# Substitution by substitution: a nanobody against a bacterial toxin

The target was a bacterial RelE/ParE family toxin from a type II toxin-antitoxin system.

Target sequence: MKIVWTQLALADLDAAYNYIAASNPNAAIDIIDHIEKALDQLIKYPEIGQFCRFPGTRELIITRTPFIIPYRVQADQIEILAIIHGARRWSDKL

Starting nanobody, numbered sequentially along the chain: QVQLQESGGGLVQAGGSLRLSCAASGTSLILAIMGWYRQAPGKEREFVATITFSGGTNYADSVKGRFTISRDNAKNTVYLQMNSLKPEDTAVYYCAVDRSGYGDYDYWGQGTQVTVSS

This is the structural model for those sequences.
Amino acid sequence: MKIVWTQLALADLDAAYNYIAASNPNAAIDIIDHIEKALDQLIKYPEIGQFCRFPGTRELIITRTPFIIPYRVQADQIEILAIIHGARRWSDKL
Amino acid sequence: QVQLQESGGGLVQAGGSLRLSCAASGTSLILAIMGWYRQAPGKEREFVATITFSGGTNYADSVKGRFTISRDNAKNTVYLQMNSLKPEDTAVYYCAVDRSGYGDYDYWGQGTQVTVSS
């Protein structure tokens, strides 16, 4: 089981990182570390996230961060679809 | 343990081309901002190029239009294509992982020598 990132999700990561790092560089480092750890858990437990409003899609809440990761489990991979800030309108992204 | 290994350096005539590679082991590069830096003898390390998570790039003015940074996440490798090389490009080239986002690189490669003869 491997992690695959969509281009949208990678662009979301750029945006989240740059926004946080501009005012709080340590928080930006922490966000990346929390995402990495959450993805390690997701590899072990692909169904750990809750089903979300889109069929076949789950959401993983990244603990101690405001971020949510929509993802999809496929036969041999976990596809990271986006990174959403919990306070933002997600319709701007999907 | 994270290790970065550069390769592809060597001696080349002015106007020639080289492609540098930076292979990572012990971690996936997809969650890294990657950079190339260079240091000529007796000078400070200088920025060359960076590539972000989504593939956004930035270059030093001295190399724009001649150098291209790219990444291959499947091979866990970052490249620097160097065209139209000049003698002033002579330096040791280092790749680096920037997980801090402020140029405070956590991991550096050992460097590869590029020498451009006139």
């Amino acid at each position: 089981m491997k992690i695959v990132w969509t281009q949208l999700a990678l662009a979301d990561l750029d945006a989240a990182y740059n926004y946080i790092a501009a005012s709080n560089p340590n928080a930006a480092i922490d966000i990346i570390d929390h995402i990495e750890k959450a993805l390690d858990q997701l590899i072990k437990y692909p169904e750990i996230g809750q089903f979300c409003r889109f069929p076949g899609t789950r959401e993983l809440i990244i603990t101690r961060t405001p971020f949510i990761i929509p993802y999809r489990v496929q036969a041999d991979q976990i596809e990271i679809l986006a990174i959403i800030h919990g306070a933002r309108r997600w319709s701007d992204k999907l | 343990q994270v290790q970065l290994q550069e390769s592809g350096g060597g001696l080349v005539q002015a106007g020639g081309s080289l492609r540098l590679s930076c292979a990572a082991s012990g971690t996936s590069l997809i969650l890294a901002i990657m950079g190339w830096y260079r240091q000529a003898p007796g000078k400070e390390r200088e920025f060359v190029a960076t590539i972000t998570f989504s593939g956004g790039t930035n270059y030093a003015d001295s190399v724009k239009g001649r150098f291209t940074i790219s990444r291959d996440n499947a091979k866990n490798t970052v490249y620097l294509q160097m065209n139209s090389l000049k003698p002033e490009d002579t330096a040791v080239y280092y790749c680096a992982v920037d997980r801090s986002g402020y140029g405070d690189y956590d991991y550096w490669g050992q460097g590869t020598q590029v020498t451009v003869s006139s």

Binding was never measured; every structure and effect described here came from a computational prediction.

## 1. S54→G

In the starting design, which served as the first reference, the nanobody's S54 sat in CDR2. Its backbone hydrogen-bonded to target Q7 and D14, its hydroxyl also bonded to D14, and it rested against target L10 and A11.

With glycine there, predicted affinity was lower, and the nanobody could not be placed reliably on the toxin. Losing the hydroxyl probably weakened the hold on D14.

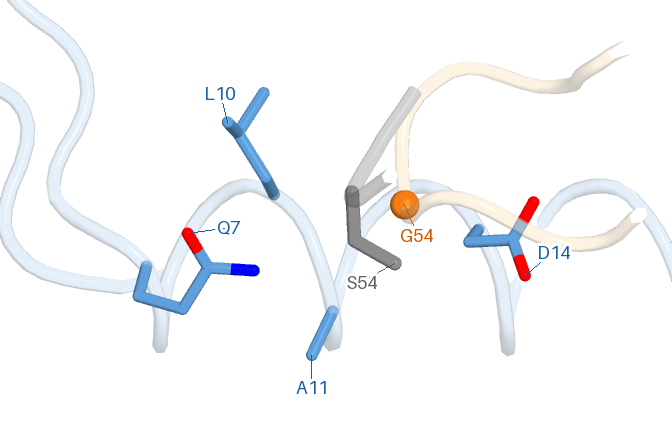
S54→G, with the old side chain in gray, the new residue in orange and target Q7, L10, A11 and D14 in blue. Only one of the repeated predictions is pictured each time, with dashes for its possible hydrogen bonds; the description keeps to bonds found in a majority of the models.

## 2. T52→L

Nearby in CDR2, T52 also hydrogen-bonded to target D14. Computed binding went down when leucine replaced it. No dependable complex emerged, but leucine has no hydroxyl, and in this setting nothing may have made up for the lost bond.

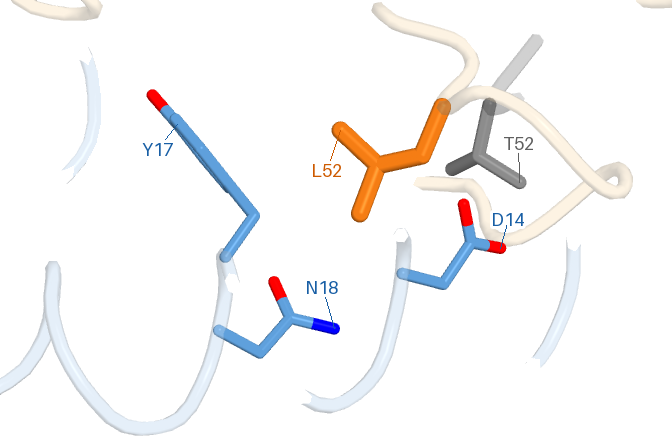
T52→L beside target D14, Y17 and N18.

## 3. S100→W

S100, in CDR3, lay against target I29 and bonded through its backbone to target Y17. Tryptophan was predicted to be damaging and left the binding geometry uncertain. Its large ring system may not have fitted where the small serine had been.

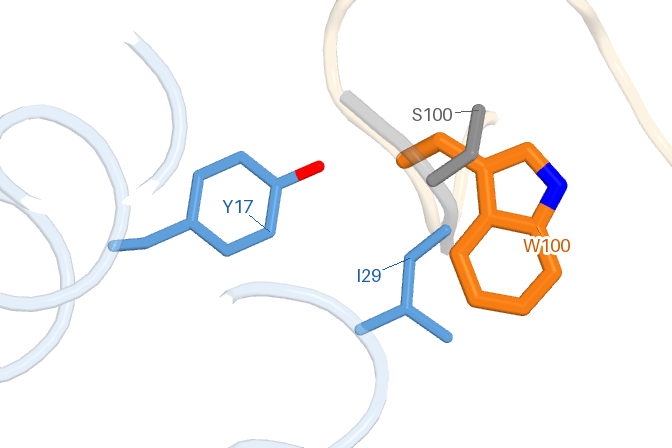
S100→W with target Y17 and I29.

## 4. A32→R

A32, in CDR1, had no consistent contact with the toxin. Arginine gave higher predicted affinity, and this variant became the reference.

R32 formed salt bridges with D33 and E36, acidic residues a turn apart on a target helix. The nanobody's R99 gave up those same partners and hydrogen-bonded to target N26 instead. The acidic patch had changed hands, which suggests that position 32 was a better place from which to offer it a positive charge.

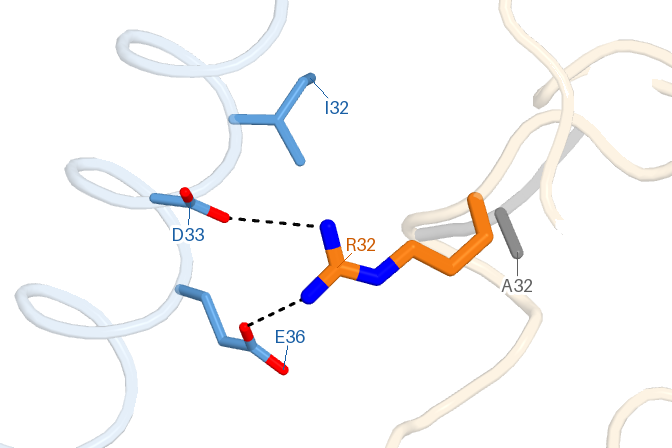
A32→R with target I32, D33 and E36.

## 5. L31→D, S54→G, R99→K, Y105→N

In the reference, L31 of CDR1 leaned on target W5 and E36, and S54 bonded to target Q7 and D14. In CDR3, R99 reached target N26 and I29, while Y105 had no regular partner.

Together the substitutions were predicted to be highly damaging, with no clear binding mode. Aspartate at 31 would trade hydrophobic packing for a negative charge near target E36, a plausible cost on top of the missing serine hydroxyl.

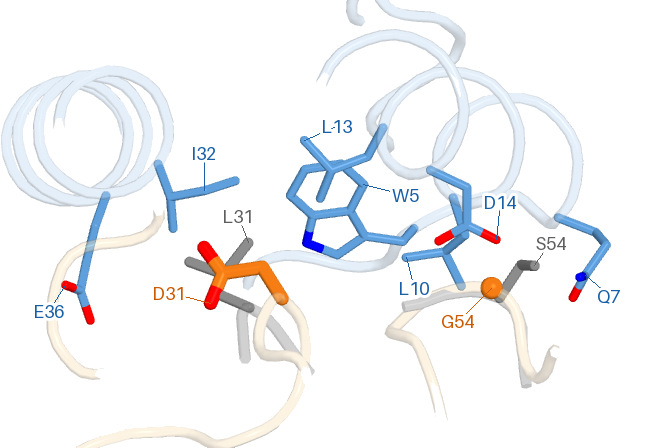
S54→G and L31→D, superimposed on the reference pose, near target W5, Q7, D14 and E36.

## 6. R32→N, D98→Y, Y102→I, Y105→I

R32 held the salt bridges to target D33 and E36. In CDR3, D98 grazed target Y17, Y102 met target A22, and Y105 made no lasting contact.

Computed binding went down steeply, and the nanobody's position was unresolved. Neutral asparagine cannot form salt bridges, which may have mattered, although the CDR3 substitutions could share the blame.

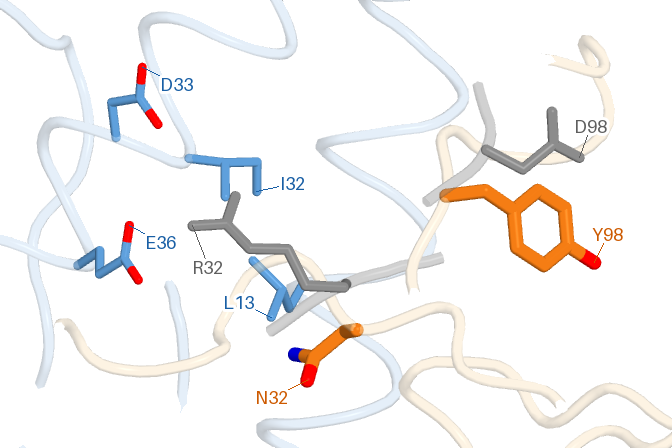
R32→N and D98→Y with target L13, I32, D33 and E36.

## 7. I30→T, D98→E, Y102→W, Y105→N

I30, in CDR1, packed against target W5 and L10. As before, D98 brushed target Y17, Y102 touched target A22, and Y105 lacked a stable partner.

Predicted affinity was essentially unchanged, so the reference stayed. T30 kept the contact with W5, none of the new CDR3 residues engaged the toxin consistently, and S54 picked up target A11. These CDR3 side chains apparently contributed little, and a smaller residue seemed sufficient at 30.

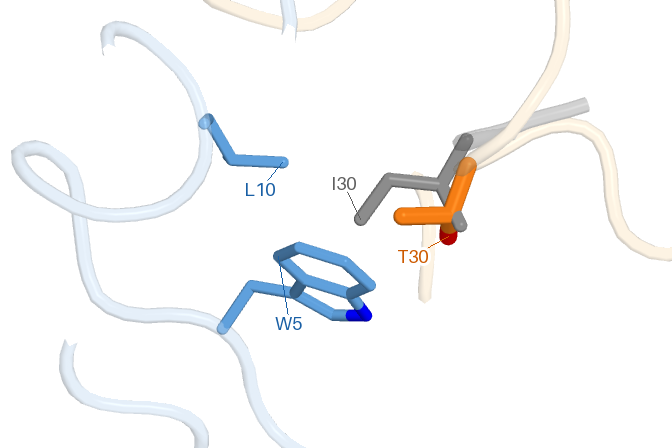
I30→T next to target W5 and L10.

## 8. S54→V

Valine replaced the serine that bonded to target Q7 and D14 and lay against target L10. Predicted affinity was far lower, and no trustworthy arrangement was found. Valine lacks the hydroxyl and branches close to the backbone, so it may have both removed a bond and crowded the loop against the helix.

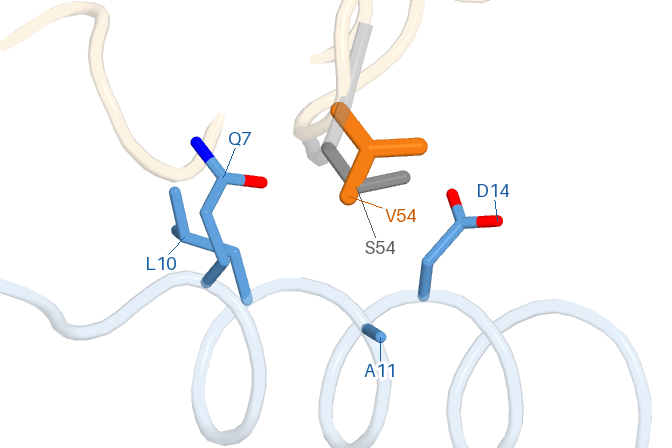
S54→V among target Q7, L10, A11 and D14.

## 9. I33→F, T52→H, Y102→G, Y105→F

I33 of CDR1 rested on target Y17, T52 bonded to target D14, and Y102 met target A22. Y105 had no persistent contact.

The combination sent computed binding sharply down and left the complex poorly defined. Rings at 33 and 52 might have been too bulky for the space around Y17 and D14, but neither was tested alone.

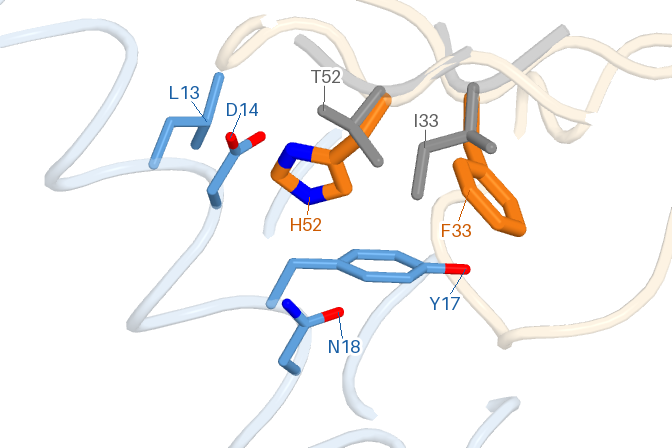
T52→H and I33→F, overlaid on the reference pose, with target L13, D14, Y17 and N18.

## 10. R32→Y, S54→P, Y102→N, Y105→F

This variant altered R32, paired with target D33 and E36, and S54, bonded to target Q7 and D14. It also changed Y102, beside target A22, and the unengaged Y105.

It was predicted to be severely damaging, and its contacts could not be assigned. Tyrosine carries no positive charge, while proline has neither a hydroxyl nor a backbone NH, so the polar contacts of CDR1 and CDR2 may have failed together.

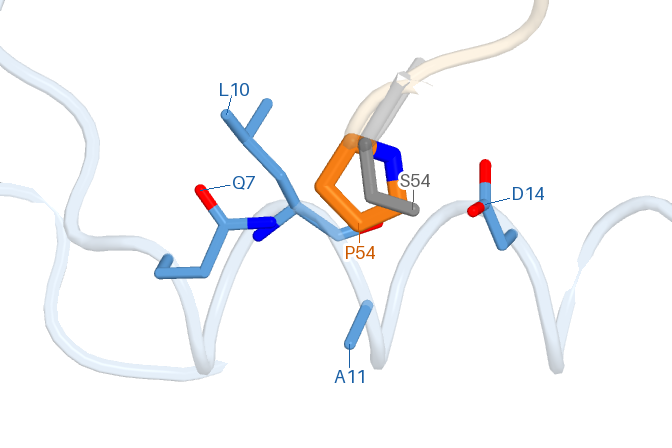
S54→P, placed on the reference pose, with target Q7, L10, A11 and D14.

## 11. S54→G

Glycine was tried alone again, now in the design carrying R32, where S54 contacted target Q7, L10 and D14. Computed binding went down.

G54 only skimmed those residues, and neighboring F53 lost its backbone bond to D14. Farther away, R32 lost target D33, which R99 took over as it left target N26. The serine hydroxyl seemed to steady more of the interface than its own position.

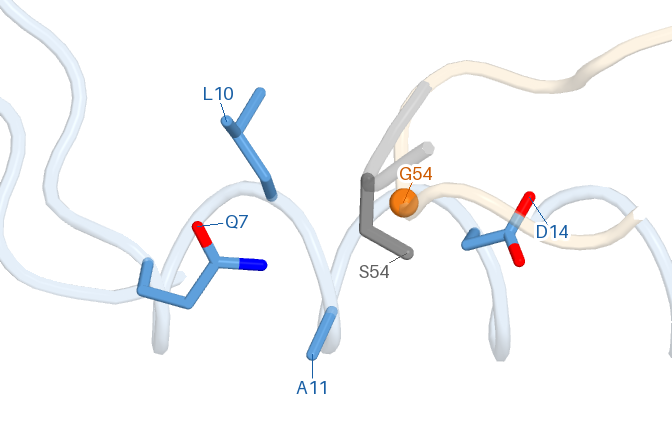
S54→G facing target Q7, L10, A11 and D14.

## 12. T52→L, T57→A, G101→R, Y102→G

T52 hydrogen-bonded to target D14, and Y102 lay on target A22. Neither T57 in CDR2 nor G101 in CDR3 touched the toxin consistently. The set was predicted to be advantageous and became the reference.

The nanobody shifted on the target. L52 packed against target D14 and Y17, and R101 met target N26 and formed a salt bridge with target D30. A57 and G102 made no stable contacts. Elsewhere, S54 gained target A11, I30 lost target L10, and R99 left N26 to replace R32 at target D33.

Since T52→L alone had lowered predicted affinity in the starting design, its effect probably depended on context. The shift may have suited leucine, or the other substitutions may have outweighed its cost.

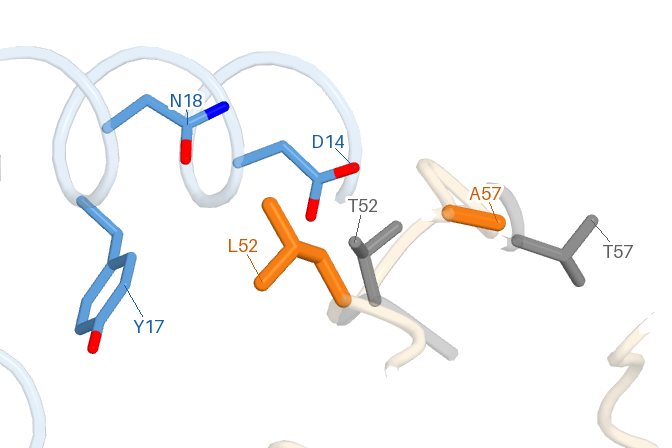
T52→L and T57→A with target D14, Y17 and N18.

## 13. I30→T, M34→L, S54→G, G56→S

In CDR1, I30 touched target W5 and M34 had no regular contact. In CDR2, S54 bonded to target Q7 and D14 and packed against L10 and A11, while G56 just reached D14. Computed binding went up, and all four substitutions were carried forward.

T30 stayed on W5, and L34 remained unengaged. G54 kept backbone bonds to Q7 and D14, G55 gained one to D14, and S56 bonded to D14 through both backbone and side chain. F53 lost its packing on D14, and R99 its salt bridge to target D33.

The hydroxyl had in effect moved from 54 to 56. That could explain why glycine was acceptable here after lowering predicted affinity alone, though no variant isolated G56→S.

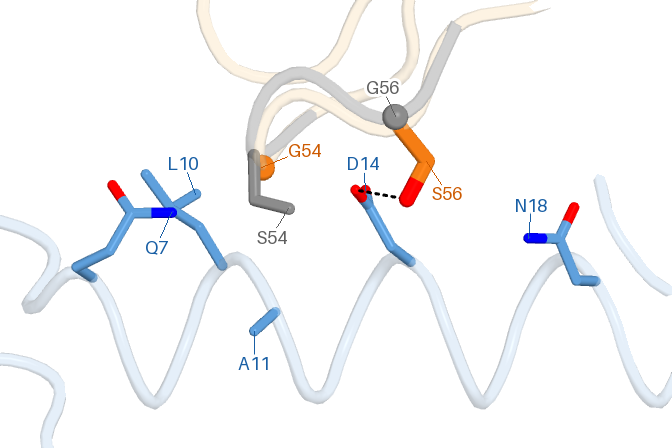
S54→G and G56→S with target Q7, L10, A11, D14 and N18.

## 14. L31→R, L52→H, G55→R, R101→H

L31 packed against target W5 and E36, and L52 against target D14 and Y17. G55 bonded to D14 through its backbone, while R101 by now only grazed target I29 and D33.

Predicted affinity was much lower, with no settled placement. Replacing the leucines with polar residues may have spoiled their packing, and arginine at 55 could have distorted the loop around D14.

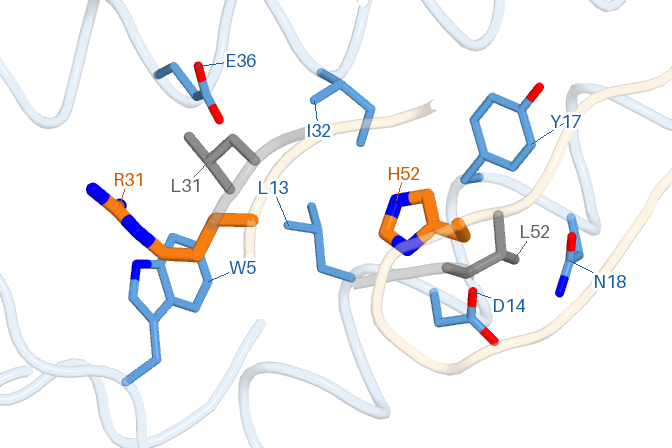
L52→H and L31→R near target W5, D14, Y17 and E36.

## 15. L52→E, F53→V, G54→D, S100→V

L52 lay against target D14 and Y17, and F53 against target L13, Y17 and I32. The backbones of F53 and G54 bonded to D14, with G54 also reaching target Q7. S100 hydrogen-bonded to target D33.

Computed binding dropped a long way, and no convincing complex formed. The new carboxylates would probably repel D14, and valine could supply neither the broad ring of F53 nor the hydroxyl of S100.

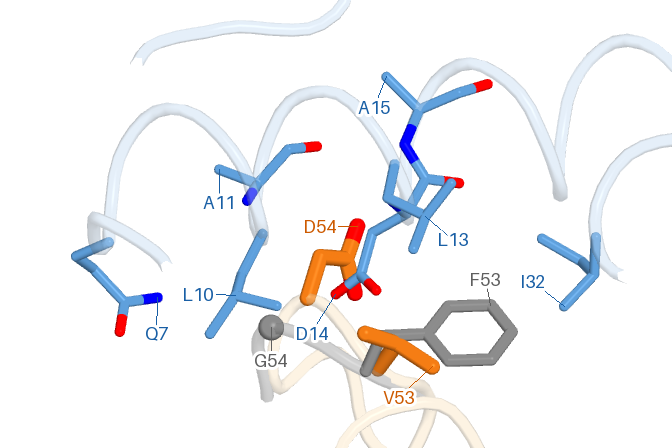
F53→V and G54→D, mapped onto the reference pose, near target Q7, L13, D14 and I32.

## 16. R32→K

R32 retained its salt bridge to target E36. Lysine was predicted to be tolerated, with no clear gain or loss, and the reference was kept. K32 made only glancing contact with E36, so the contacts did not readily explain the result; a positive charge nearby may have been enough.

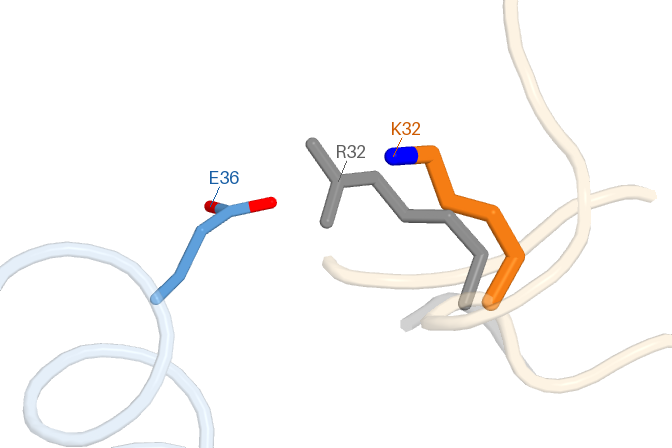
R32→K beside target E36.

## What this target wants from a binder

The best design was variant 13, with far higher predicted affinity than the start and a confidently modelled interface. It carried I30→T, A32→R, M34→L, T52→L, S54→G, G56→S, T57→A, G101→R and Y102→G.

Final sequence: QVQLQESGGGLVQAGGSLRLSCAASGTSLTLRILGWYRQAPGKEREFVATILFGGSANYADSVKGRFTISRDNAKNTVYLQMNSLKPEDTAVYYCAVDRSRGGDYDYWGQGTQVTVSS

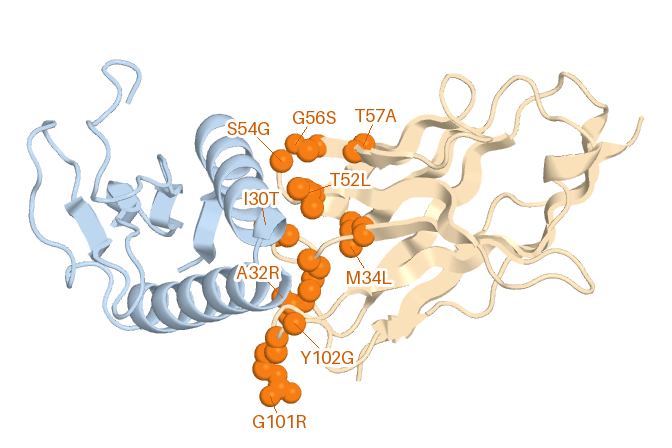
The final complex, with the target in pale blue, the nanobody in pale orange and side chains that differ from the start as orange spheres.

The predictions favored a CDR2 that surrounded target D14 with hydrogen bonds, using small residues at 54 to 56 and a serine at either 54 or 56. Around it they favored hydrophobic packing: binder F53 on target L13, Y17 and I32, binder I33 on Y17, and binder L31 on target W5. Leucine at 52 was favored only alongside other substitutions, while position 30 accepted isoleucine or threonine. The target's acidic patch suited arginine or lysine at binder position 32, near E36, and serine at 100, near D33. Binder positions 98, 102 and 105 appeared more forgiving.

The predictions argued against valine at 54, glycine there without a replacement hydroxyl nearby, and tryptophan at 100. Less certainly, because these came only in combinations, they also disfavored acidic residues facing target D14 or E36, rings at binder positions 33 and 52, and removal of the positive charge at 32.